The target was a stress-response A/B barrel domain-containing protein.

Target sequence: MLRHIVLLQISDAVPASEIDGLLRELSEVALETPGIRAFVGGPKTPGSGMSQGFTHALTIDFTDALARDSYLSGLDKDGVGRRISEMTVGGLGGVLAINIDISDMKAPDDMAPKKLQAKWT

Starting antibody Fv, numbered sequentially along each of VH and VL: VH: EVQLVQSGAEVKKPGASVKVSCKASGYTFDVYVIHWVRQAPGQGLEWIGGISVSRGKTKYRRKFQGRVTMTADTSTSTVYMELSSLRSEDTAVYYCTRKVLESGGNVTYYWGQGTLVTVSS VL: DVQVTQSPSSLSASVGDRVTITCRSSQSLYSNGIASELSWYLHKPGKAPQLLIYGTSSRASGVPDRFSGSGSGTDFTLTISSLQPEDFATYYCLQEDKHTKTFGQGTKVEIK

All structures and binding effects here were inferred by computation, not observed in experiments.

## Mutant 1

VH D30→W replaced a CDR-H1 aspartate that grazed target R24. It likely made the binder neither tighter nor looser than the reference (the best design so far, here the start) and was not kept. The tryptophan only brushed target R24 and E28, so its bulk apparently went unused.

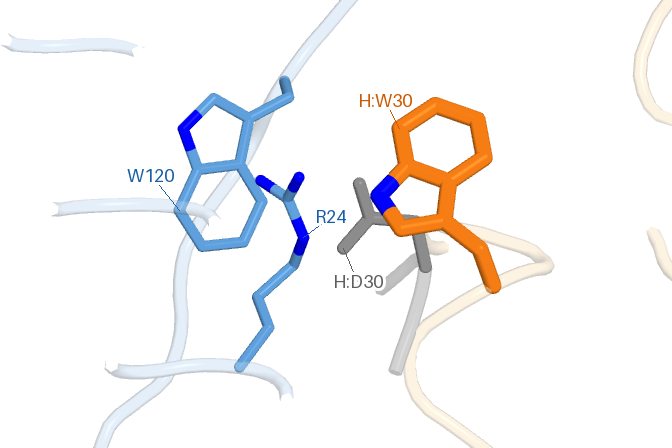
VH D30→W near target R24 and W120, with the old binder laid onto the new pose (old side chain gray, new orange, target blue). Each close-up shows one of several predicted models, with close polar atoms joined by dashes; the text counts only contacts that most of the models share.

## Mutant 2

In VH G104→M + VL E37→M, the glycine had lacked a steady contact. The glutamate had packed against target P34 and G35, hydrogen-bonded to the G35 backbone and formed a salt bridge with R37. With both edits in, predicted affinity fell, and they were dropped. The pose shifted, VH M104 skimmed target V40, and VL M37 retained only target P34. Losing the glutamate's polar bonds was a plausible cause.

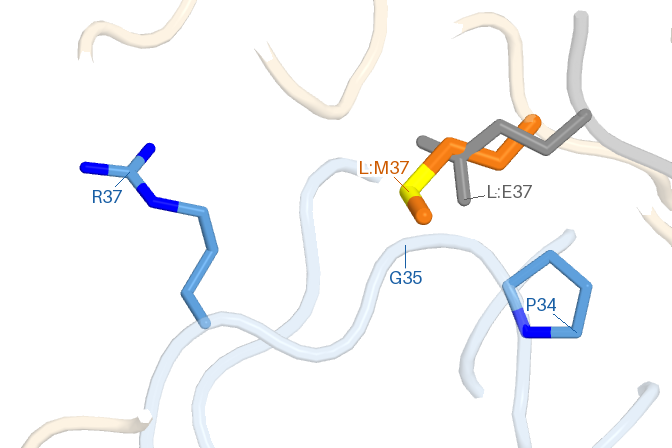
VL E37→M beside target P34, G35 and R37.

## Mutant 3

VH S52→I + VL S36→G changed a serine hydrogen-bonded to target E28 and another at the edge of P34. The mutant was predicted to be less able to bind and was discarded. VH I52 lay against target E32 in a shifted pose, while VL G36 had no stable partner. The isoleucine may have crowded a polar patch, since VH H35 and K57 lost their bonds to target E32 and D78, respectively.

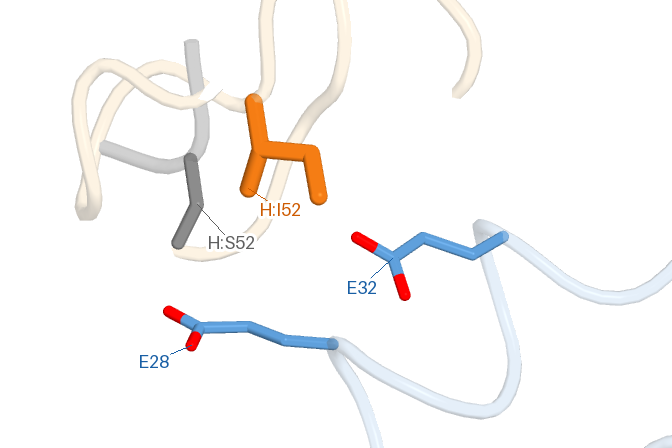
VH S52→I beside target E28 and E32.

## Mutant 4

VH V107→L enlarged a CDR-H3 residue lightly touching target I36 and R37. It left the modelled hold on the target as it was, and the reference stayed. Leucine merely grazed target R37, probably burying little extra surface.

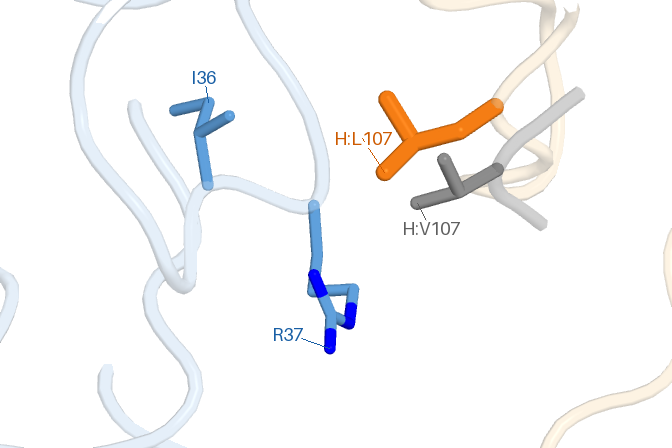
VH V107→L near target I36 and R37.

## Mutant 5

In VH R55→K + VL Y54→W, the arginine had rested on target E25 and formed salt bridges with E28 and D78; the tyrosine had lain against target R37. The computed result was a loss in affinity, so neither was kept. Tryptophan preserved the R37 contact, while lysine paired with target E25 and D78 but not E28. Positive charge alone perhaps could not replace arginine's broad hydrogen-bonding group, though neither edit was tested alone.

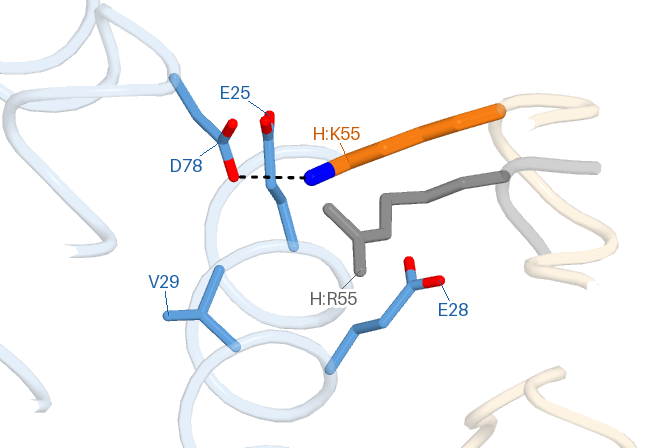
VH R55→K among target E25, E28, V29 and D78.

## Mutant 6

VL D97→N neutralized a CDR-L3 residue that brushed target P34. Binding was predicted to be neither tighter nor looser, and the reference stood. Asparagine made the same faint contact, suggesting the charge mattered little.

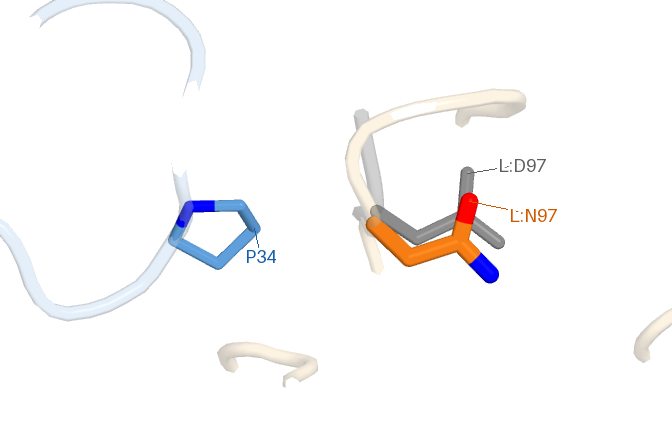
VL D97→N near target P34.

## Mutant 7

VH R55→H + VL A35→E replaced the arginine paired with target E28 and D78, and an alanine skimming target P34, L66 and S70. When these went in, predicted affinity fell sharply, and they were dropped. No reliable pose emerged to explain why. A shorter, mostly neutral histidine would struggle to keep the salt bridges, and glutamate may have fitted poorly near target D64.

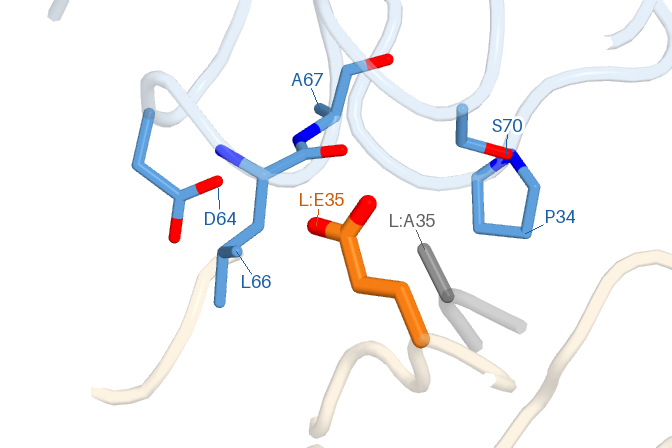
VL A35→E with target P34, D64, L66, A67 and S70.

## Mutant 8

VH G105→N + VL Y54→M altered two neighbours of target R37: the glycine had grazed it and the tyrosine had packed against it. The mutant was predicted to be just as able to bind and was not adopted. Both new residues met target R37, and asparagine also reached M1. Losses elsewhere, at target R24 and D64, may have offset this.

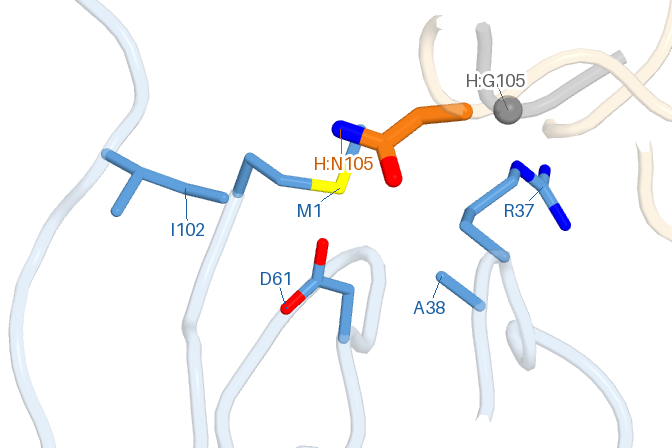
VH G105→N with target M1, R37, A38, D61 and I102.

## Mutant 9

VH D30→N removed a charge at the fringe of target R24. The modelled grip stayed as it was, as did the reference. Asparagine touched R24 just as lightly, so this position again looked peripheral.

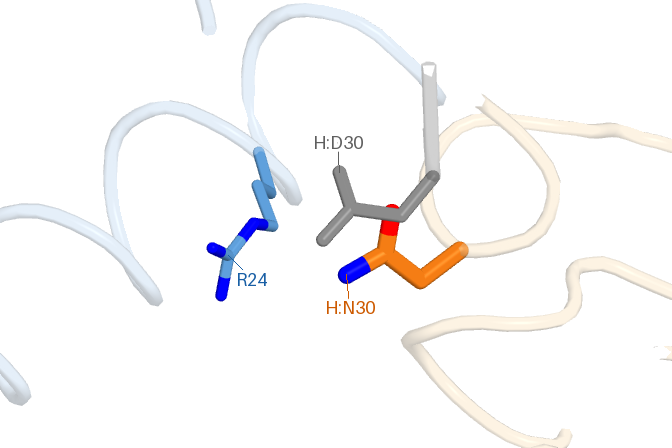
VH D30→N near target R24.

## Mutant 10

VH R55→N + VL E37→K changed the arginine bridging target E28 and D78 and the glutamate bridging target R37. The computed result was a large loss in affinity, and the pair was rejected. The complex could not be modelled with confidence. Probably the salt bridges were lost at both sites, with lysine also repelling target R37.

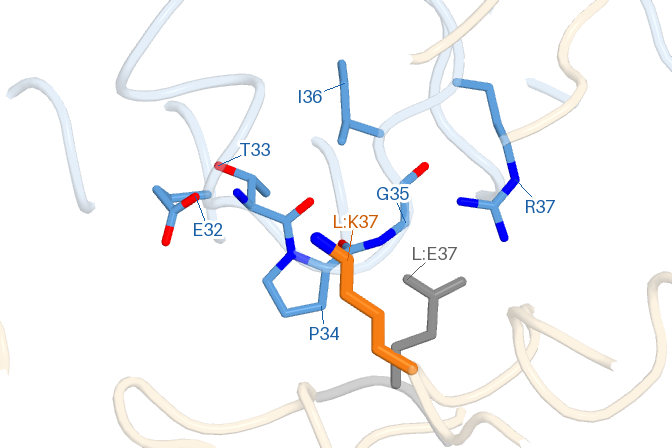
VL E37→K, laid onto the earlier design's pose, beside target E32 through R37.

## Mutant 11

VH S54→F replaced a CDR-H2 serine hydrogen-bonded to target E28. It was predicted to make a tighter binder, which became the reference. In a shifted pose, the ring lay across target G21, R24 and E25, while the backbone of VH V53 and F54 bonded to target E28. VH S52 switched its hydrogen bond to target E32. The ring likely suited this helix because glycine leaves room and long charged side chains offer nonpolar stems.

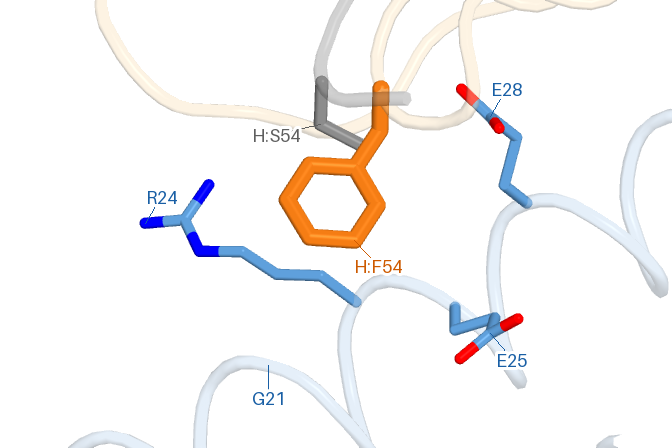
VH S54→F beside target G21, R24, E25 and E28.

## Mutant 12

In VL D97→S + VL K98→P, the aspartate had brushed target P34 and the lysine had sat near the like-charged target K77. With both in the binder, predicted affinity rose, and they were carried forward. Serine still only grazed target P34, proline nestled against it, and VH K59 gained a salt bridge to target E32. Relieved repulsion and added packing were plausible reasons, although the edits were not separated.

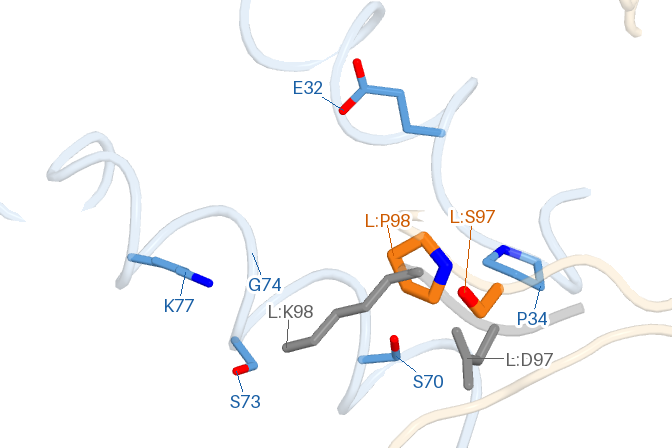
VL D97→S + VL K98→P near target E32, P34, S70 and K77.

## Mutant 13

VH F54→S + VL I34→G removed the ring covering target G21, R24 and E25, plus an isoleucine without steady contacts. The mutant was predicted to be less able to bind, so the reference stood. Serine bonded to target E28 and touched R24 but no longer covered G21 or E25; glycine skimmed target S70. Given mutant 11, the missing ring was the likelier cause.

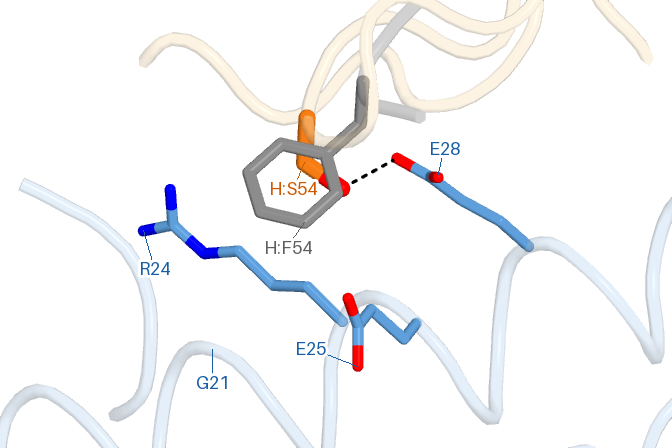
VH F54→S beside target G21, R24, E25 and E28.

## Mutant 14

VL Y30→F took the hydroxyl from a CDR-L1 tyrosine resting on target L66. It left the computed hold unchanged and was not kept. Phenylalanine made no lasting contact, suggesting that this packing contributed little.

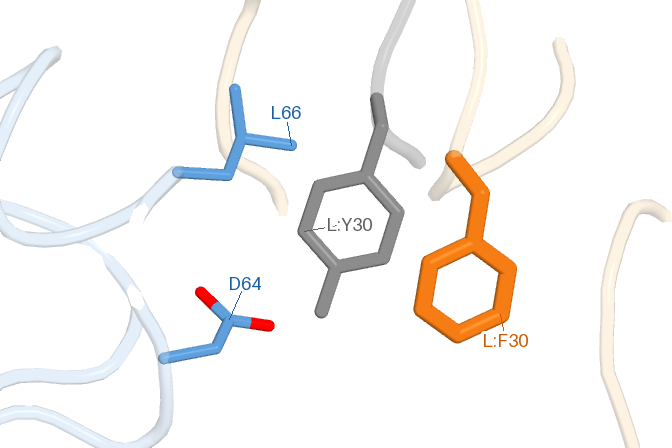
VL Y30→F near target D64 and L66.

## Mutant 15

VH L101→Q replaced the CDR-H3 leucine seated against target L31, I36, R37 and A38. The prediction was a loss in affinity, and leucine stayed. Glutamine lost target L31 and only brushed the others, probably because a polar amide suited this largely hydrophobic patch poorly.

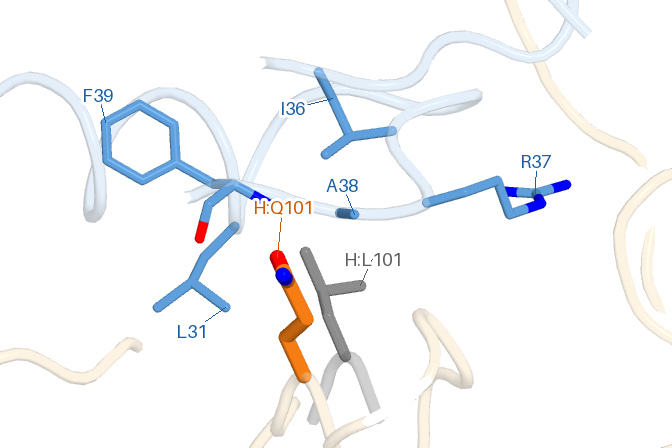
VH L101→Q with target L31, I36, R37, A38 and F39.

## Mutant 16

VL Y30→V + VL P98→F changed residues lying against target L66 and P34, respectively. The pair was expected to bind neither more tightly nor more loosely than the reference and was set aside. Valine kept target L66, and phenylalanine reached target E32, T33, S70 and G74. As the pose shifted, VH L101 traded target I36, R37 and A38 for S27 and F39, so gains and losses may have cancelled.

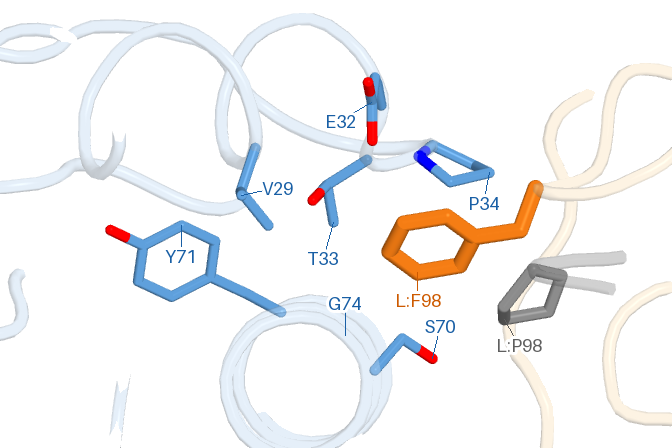
VL P98→F among target E32, T33, P34, S70 and G74.

## Mutant 17

VH L101→F + VH S103→D replaced the leucine on target L31, I36, R37 and A38, and a serine with no stable partner. When both went in, predicted affinity rose, and the mutant became the reference. The pose moved, with the ring spanning target S27, A30, L31, I36, A38 and F39. VH G105 and V107 made backbone-to-backbone hydrogen bonds with target F39 and R37, respectively. VH D103 found no steady contact, so fuller hydrophobic packing was the likelier explanation, though it was not isolated.

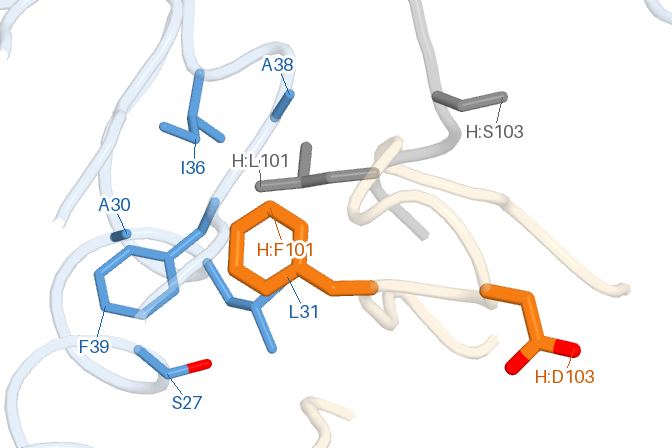
VH L101→F + VH S103→D, with the old binder laid onto the new pose, near target S27, A30, L31, I36, A38 and F39.

## Overall design and interface

Mutant 17 was the best overall, predicted to bind far better than the start. It carried VH S54→F + VH L101→F + VH S103→D + VL D97→S + VL K98→P.

Final sequence: VH: EVQLVQSGAEVKKPGASVKVSCKASGYTFDVYVIHWVRQAPGQGLEWIGGISVFRGKTKYRRKFQGRVTMTADTSTSTVYMELSSLRSEDTAVYYCTRKVFEDGGNVTYYWGQGTLVTVSS VL: DVQVTQSPSSLSASVGDRVTITCRSSQSLYSNGIASELSWYLHKPGKAPQLLIYGTSSRASGVPDRFSGSGSGTDFTLTISSLQPEDFATYYCLQESPHTKTFGQGTKVEIK

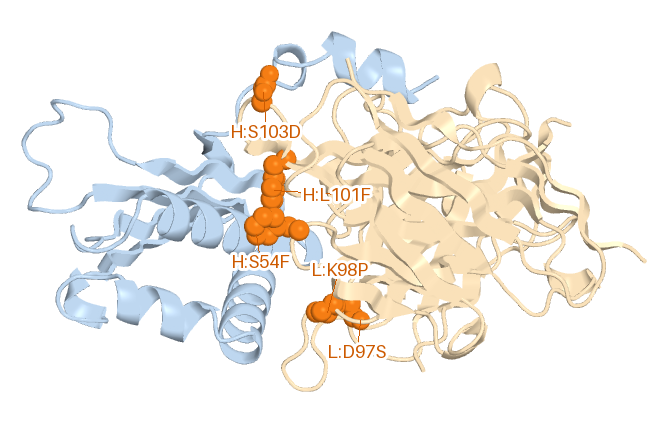
The whole final complex, with the target pale blue, the binder pale orange and side chains that differ from the start as orange spheres.

The predictions favored phenylalanine at VH 54, against the target's G21–E25 helix, and a large hydrophobic side chain at VH 101, in the patch around target L31 and F39. Mutants with paired edits pointed to arginine at VH 55 for target E28, E32 and D78, a small hydrogen-bonding residue at VH 52, glutamate at VL 37 for target R37, and a nonpolar residue at VL 98. VL framework residues also surrounded target W120 in the final model, but their contribution went untested.

VH 30, VH 107, VL 30 and VL 97 tolerated the edits tried. The predictions argued against a polar side chain at VH 101 and, less directly, against bulk at VH 52, positive charge facing target R37 or K77, and disturbing the salt bridges of VH R55 and VL E37.